# Fitting a minibinder to the loops and helix of an ester cyclase

How does a small helical protein grip a surface made mostly of loops? This site on an ester cyclase from Bacteroidota mixes greasy side chains with polar ones and exposed backbone. A binder has to cover the hydrophobic parts without stranding polar groups that would otherwise hydrogen-bond to water.

Every structure and outcome here is a computed prediction, and no affinity has been measured.

Target sequence: MDALEKNKQVVRQFYTDGWNGRKFDIVHQTHAENWVHHDNSNPNDLGGGPEGNIKRMKELVQAFPDVRFDIEDMVAENDKVVVRFVASGTHKGQFGPIPPTEKQVKMLGYITHRLENGKIVEDWVVRDTYGLMIQLGVIQPGKQ

Starting binder, 79 residues: MSLREYLKSEENLVKFLKEYKNDPEGIQIAFFIVLESGNEKLMEVFIDTVDKDFDWSDEAKKRFKERFRKEYEEAKKEQ

Co-folded model of the target and the binder:
């Protein structure tokens, strides 16, 4: 198996075992200690490396106990793997300032993972937080 | 009172932003509500609060302000 397929396997394992399987400790295997995360919805980077990632994952599962990340497409080139994903779940716990709404939601996103030595060292995610907030009933669609 | 109604007040927006400055969902909700409002003063209050009260890097603050102003103008054209 070439390097591109090995990188895809590391990234796939993060979603299938880590997120969907709730095996949060896998992040120490899939992510580098110096991991950096860039989110278009939050210009301030996530801190804390793998433990910080695990903490945020657990917080999301608390808000959406049935959260699932489905990989819709995965493309690898050079040191990067791009995932198109759909995150889905039912809002049953506190989510930032939003108390439980019981609404079922889906959020589309794209993330580029950069890998070094078989570990994710840097991410760039773009996700449809606007659509998510509409589904949760927090905001209304704009007129267009 | 809904968050939509609450955050369309300058005083309430500042209070909320200070409370939720480390909460990405809270910041994103306020961002969308201010865009929805089309209220330039609310946008300026938001940006000022980020500049003065958020513990973000200068680069993160700059990127946020540029994005906000751009998206505000785009949203305004469609209203």

In the starting model, the binder's helix 3 lies across the target's hydrophobic P97, I98, M133, V138 and I139, while helix 5 meets the target loop from N40 to N44. Each round mutates the best design so far, which we call the template.

## Round 1: E25D and S57E

The binder's E25, in helix 3, rests against the target's F95 and M133 and forms a salt bridge with its R127. Binder loop residue S57 grazes the target's N44. Once this variant is adopted, the binder is predicted to bind far more loosely.

The model can no longer place it reliably. Aspartate may be too short to keep glutamate's contacts, or the new charge at 57 may be unwelcome, but the two effects cannot be separated. The template stays.

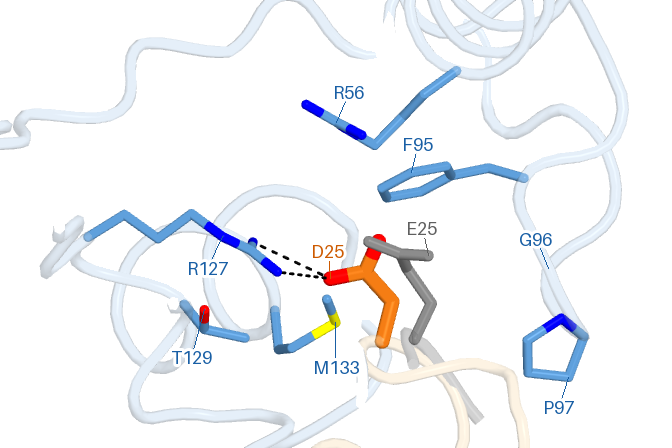
E25D near the target's F95, R127 and M133, with the old side chain gray, the new one orange and target residues blue. Each close-up shows one of several predicted models, with close polar atoms joined by dashes; the description keeps to bonds found in a majority of the models.

## Round 2: E78K

E78, at the end of the binder's helix 5, touches the target's Q144. Were the binder to take on E78K, the predicted result would be essentially no change in binding.

The lysine finds no lasting partner, and the binder's R4 loses contact with the target's V138. Tolerance of a charge reversal suggests that this edge contributes little. The mutation is not kept.

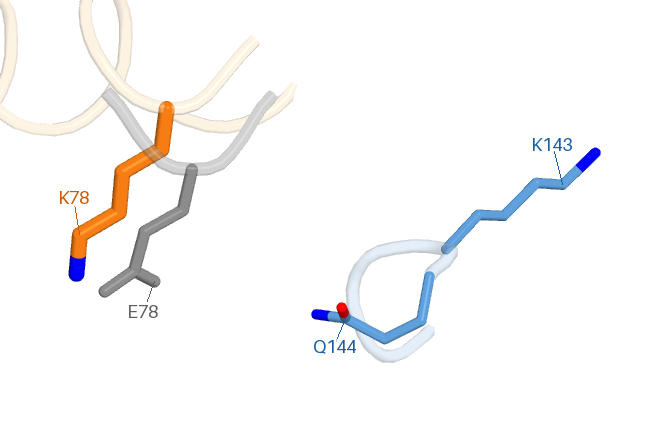
E78K beside the target's K143 and Q144.

## Round 3: Y20Q

The binder's Y20, in helix 2, leans on the target's P97. Carrying Y20Q, the binder is expected to attach much less firmly.

No dependable binding arrangement emerges. Aromatic rings sit well against proline, and glutamine may lack the shape or hydrogen-bonding geometry to stand in for tyrosine. Y20 stays.

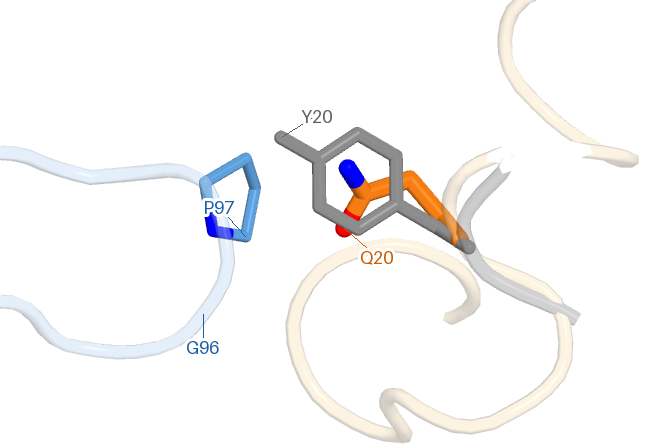
Y20Q beside the target's G96 and P97.

## Round 4: P24L

P24, at the start of the binder's helix 3, meets the target's N42. When P24L is introduced, the modelled complex is far weaker.

The binder's position becomes uncertain. Proline is compact and fixes the backbone at the start of a helix, and leucine probably supplies neither the fit nor the rigidity. The template is unchanged.

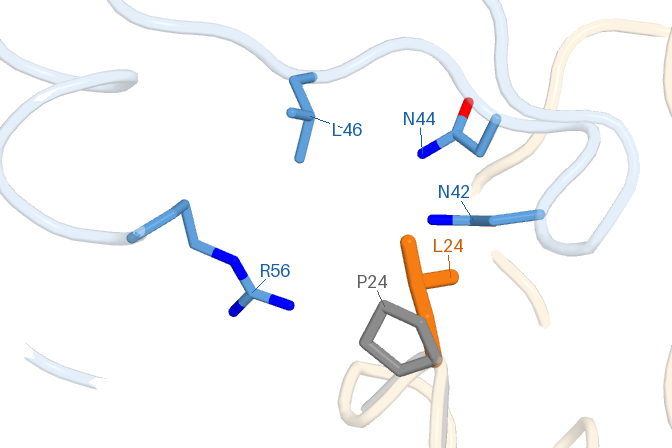
P24L near the target's N42, N44, L46 and R56, with the variant laid onto the template's pose.

## Round 5: A60L

The binder's A60, in helix 5, sits against the target's P43. In the prediction, the binder with A60L underperforms the template by a wide margin.

The model offers no trustworthy placement. Alanine lets a helix approach closely, so leucine's bulk may push it off the target loop. A60 is retained.

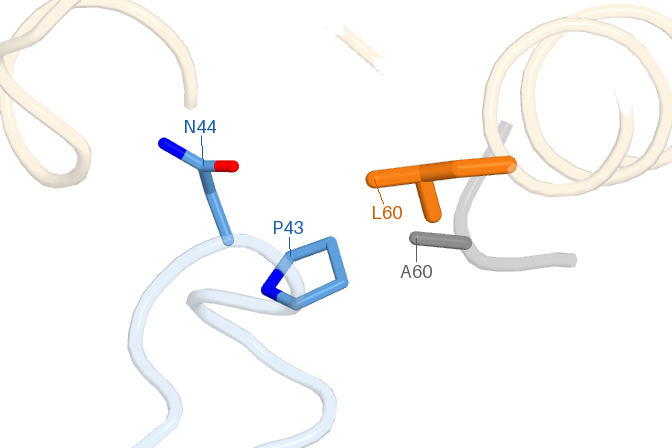
A60L next to the target's P43 and N44.

## Round 6: I29L, F32L and E36D

All three lie in the binder's helix 3. I29 contacts the target's P97, I98, M133 and V138, F32 covers its T129, Y130, M133 and I139, and E36 brushes its Q140. In silico, this variant's affinity falls steeply relative to the template.

It has no well-defined position on the target. Losing the broad ring at 32 is a plausible cause, though no single mutation can be blamed. The set is dropped.

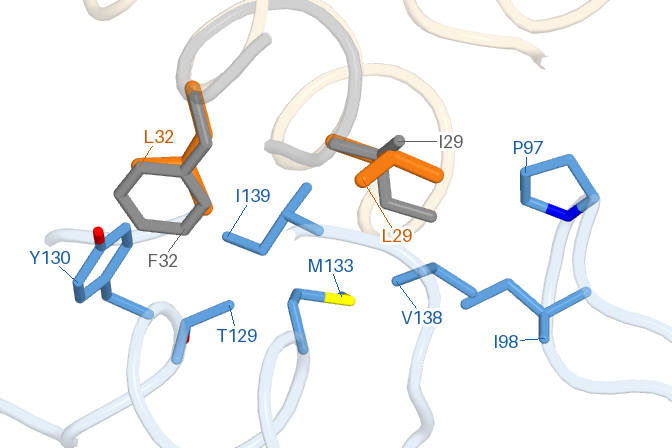
I29L and F32L among the target's P97, I98, T129, Y130, M133, V138 and I139.

## Round 7: Q28F, I29M and F32S

The binder's Q28, also in helix 3, touches the target's S41, while I29 and F32 cover the hydrophobic patch around the target's M133. With this variant adopted, predicted binding is much looser.

Again the model cannot settle on a complex. Serine would leave much of that patch uncovered, and a ring at 28 would face polar surroundings. Any of the three could contribute, and none is kept.

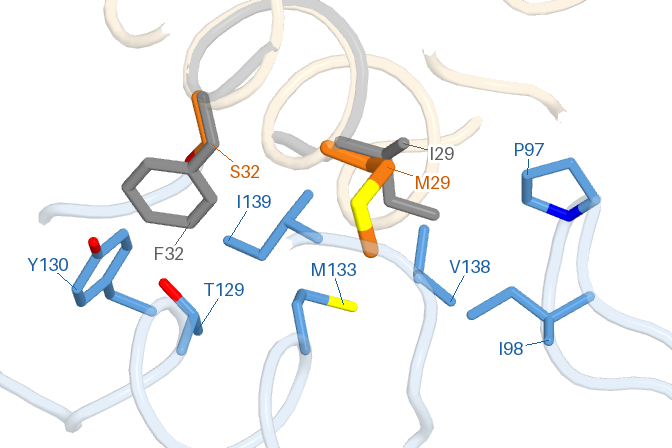
I29M and F32S near the target's P97, Y130, M133 and I139, with the variant laid onto the template's pose.

## Round 8: R4Q

R4, in the binder's helix 1, lies against the target's V138 and Q140. Were the binder to take on R4Q, the computed result would be an improvement in binding.

The glutamine hydrogen-bonds to the backbone of the target's Q140. A shorter, neutral amide seems well matched to this exposed loop, and it may be easier to hold in place than arginine. This variant becomes the template.

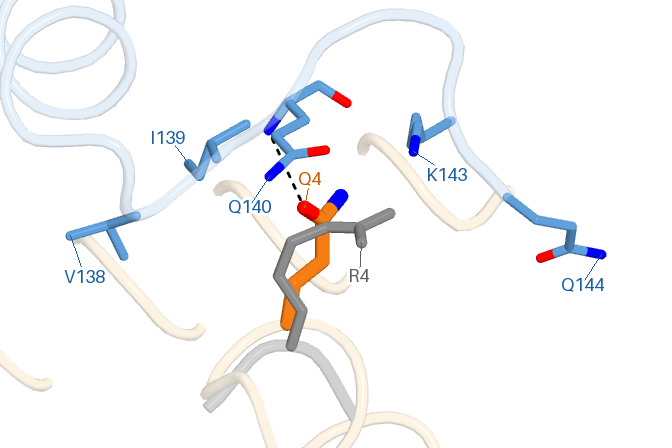
R4Q beside the target's V138, I139 and Q140.

## Round 9: D23E and F32W

The binder's D23, in the loop before helix 3, touches the target's G96. F32 now contacts the target's T129, Y130 and I139. Carrying both mutations, the binder is predicted to attach far less firmly.

Tryptophan keeps those neighbors and reaches the target's M133, but E23 has no stable contact and the binder's Q4 loses its hydrogen bond. The larger ring may shift the binder, or the longer acid may disturb its loop. Both are discarded.

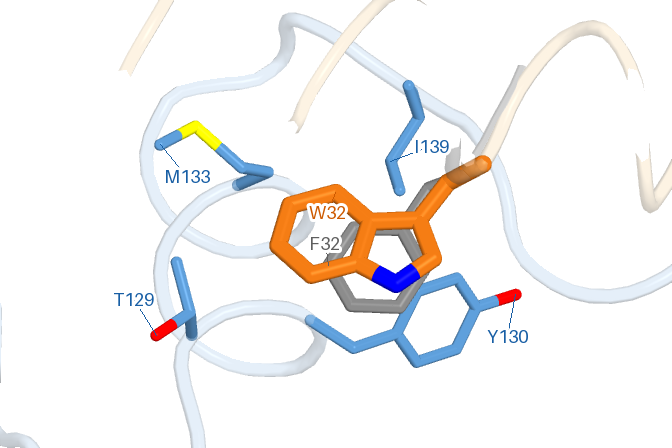
F32W against the target's T129, Y130, M133 and I139.

## Round 10: R67H

From helix 5, the binder's R67 hydrogen-bonds to the backbone of the target's N40. When R67H is introduced, the predicted complex is weaker.

Histidine makes no persistent contact with the target, probably because it cannot span the gap that arginine crosses. R67 stays.

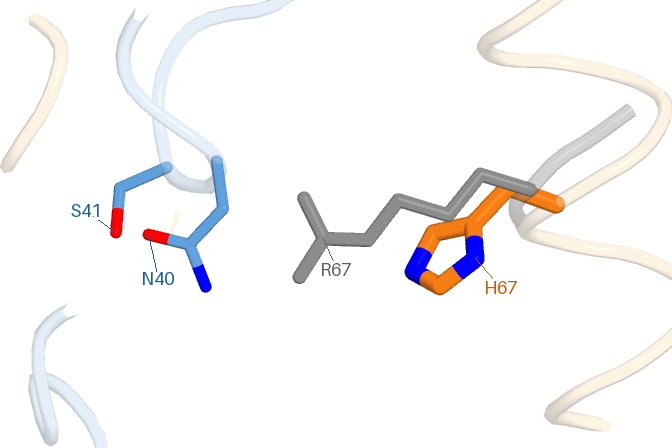
R67H near the target's N40 and S41.

## Round 11: E25Q and I29L

In the current template, the binder's E25 touches the target's F95 without the earlier salt bridge. I29 contacts the target's P97, I98, M133 and V138. The binder with E25Q and I29L is predicted to outbind the template.

Q25 stays against F95, while L29 trades P97 for the target's I139. The binder's Q28 gains a hydrogen bond to the target's T129, and its E36 meets the target's Y130. Removing a charge beside an aromatic ring and reshaping the hydrophobic contact may together seat helix 3 better, though neither is tested alone.

Both enter the template. I29L also appeared in round 6, a reminder that a losing combination does not condemn each of its members.

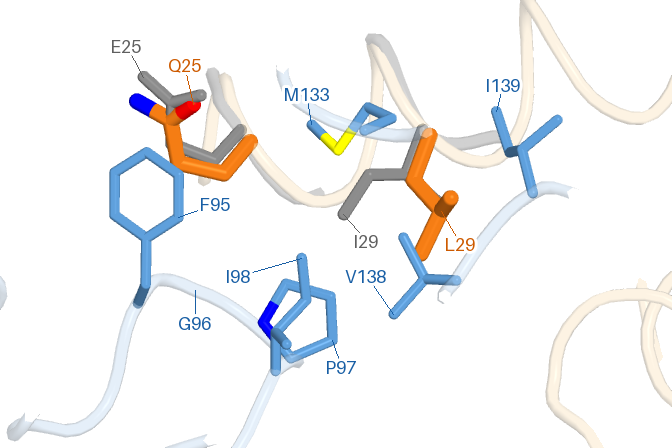
E25Q and I29L near the target's F95, P97, I98, M133, V138 and I139.

## Round 12: L3M, K8L and R63K

In the binder's helix 1, L3 grazes the target's P97, and K8 grazes its K143 and Q144. R63, in helix 5, has no consistent target contact in this template. In silico, the variant's affinity improves over the template.

Neither M3 nor L8 holds a contact, and K63 only skims the target's P43. The binder's E36 gains a hydrogen bond to the backbone of the target's G142, while Q28 loses some packing against the target's T129. The mutated residues' own contacts do not explain the gain, although removing a positive charge near the target's K143 might help. All three are carried forward.

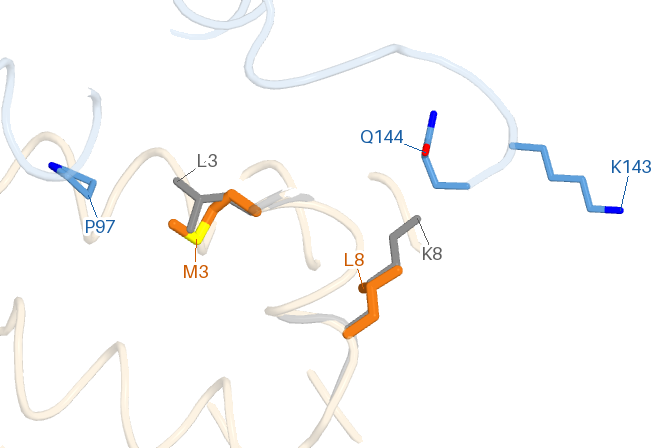
L3M and K8L with the target's P97, K143 and Q144.

## Round 13: Y20F

This mutation removes only the hydroxyl from the binder's Y20, which still leans on the target's P97. Once it is adopted, the binder is expected to bind far more loosely.

The ring still meets P97, and the binder's Q28 even regains its packing against the target's T129, so the contacts leave the loss unexplained. Together with round 3, this suggests that the whole tyrosine matters, perhaps because its hydroxyl helps organize the binder. Y20 remains.

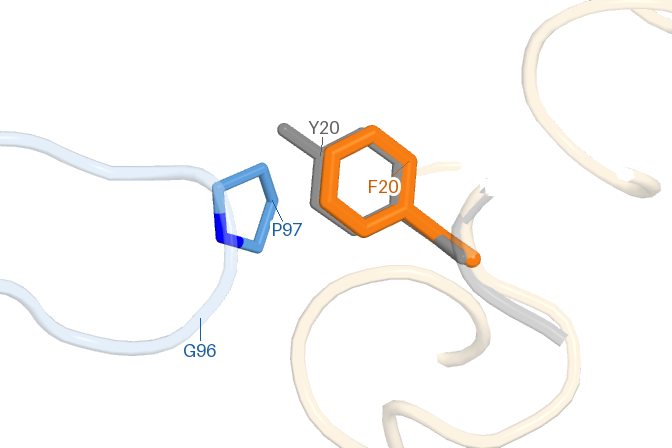
Y20F beside the target's G96 and P97.

## Round 14: I33A

I33, in the binder's helix 3, presses against the target's I139. Were the binder to take on I33A, predicted binding would improve.

Alanine makes only glancing contact with I139, but the binder's Q4 now reaches that residue and its M3 meets the target's P97. Trimming a branched side chain may let helix 1 settle closer, and alanine also favors helix formation. This is the new template.

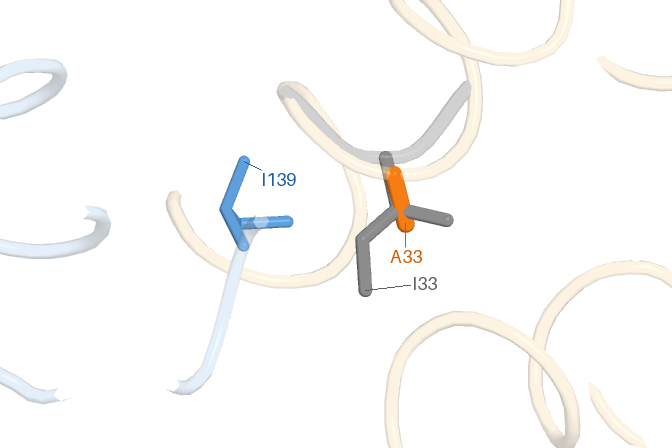
I33A next to the target's I139.

## Round 15: D23S

The binder's loop residue D23 rests against the target's G96. Carrying D23S, the binder is predicted to attach about as firmly as before.

Serine lightly brushes the target's G96 and P97, and the binder's Q25 loses its contact with G96. Aspartate and serine are both good at capping the start of a helix, which may explain the tolerance. The template keeps D23.

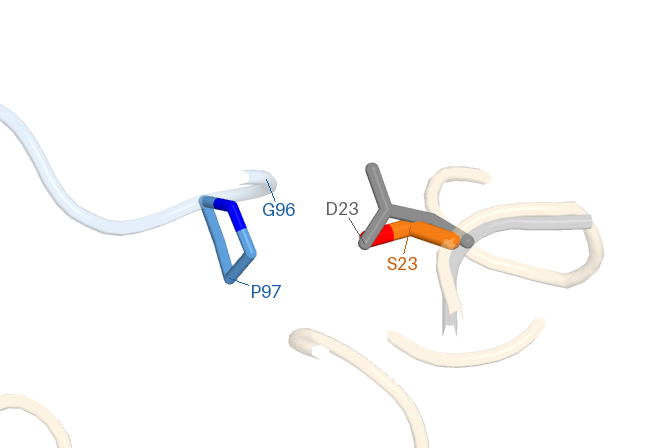
D23S near the target's G96 and P97.

## Round 16: P24M

The binder's P24 still meets the target's N42 at the start of helix 3. When P24M is introduced, the computed complex is much weaker.

Methionine holds no contact of its own. The binder's Q28 loses both its contact with the target's S41 and its hydrogen bond to T129, and L29 loses the target's M133. As with leucine, replacing proline appears to upset how the helix sits. The mutation is rejected.

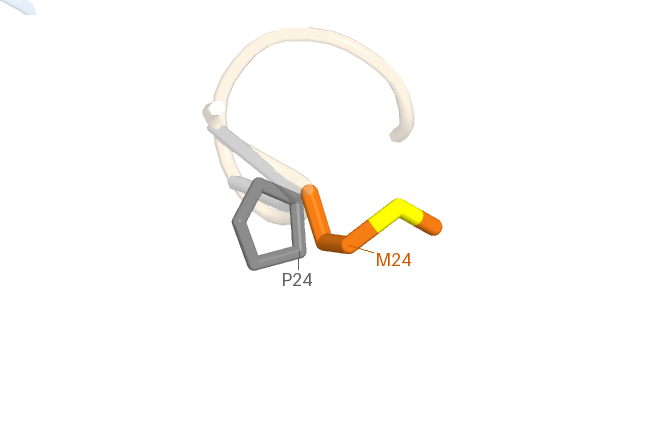
P24M with the template laid onto the variant's pose and no target residue close enough to be drawn.

## What this target wants

The best design is the round 14 variant, carrying L3M, R4Q, K8L, E25Q, I29L, I33A and R63K. It is predicted to bind far better than the starting design, with a confidently modelled interface.

Final binder: MSMQEYLLSEENLVKFLKEYKNDPQGIQLAFFAVLESGNEKLMEVFIDTVDKDFDWSDEAKKKFKERFRKEYEEAKKEQ

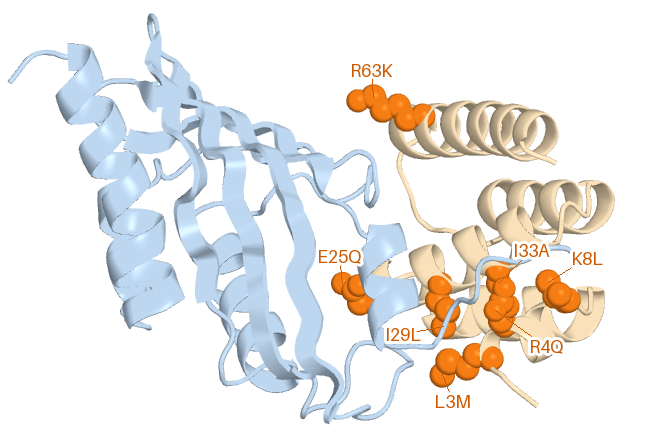
The whole final complex, with the target pale blue, the binder pale orange and side chains that differ from the start as orange spheres.

The predictions favor a closely fitted hydrophobic center on the binder's helix 3. L29 and F32 cover the target's M133 and I139, and a small alanine at 33 does better than isoleucine. Every variant replacing F32 fares badly, though each carries other mutations too. Nearby, the binder's M3, F16 and Y20 surround the target's P97, with tyrosine preferred at 20 over both alternatives tried.

Around that center, the models favor polar side chains of the right length. The binder's Q4, E36 and R67 hydrogen-bond to the target's backbone at Q140, G142 and N40, respectively. Its Q28 and E36 also bond to the target's T129 and Y130, while a neutral Q25 lies against the target's F95 and G96.

Along the target's N42 to N44, the predictions favor a compact P24 and A60 on the binder, flanked by W56 and the backbone of S57. Serine at 23 and lysine at 78 are tolerated without benefit. The changes they argue against are replacing P24, adding bulk at 60, shortening R67 to histidine and stripping Y20 of even its hydroxyl.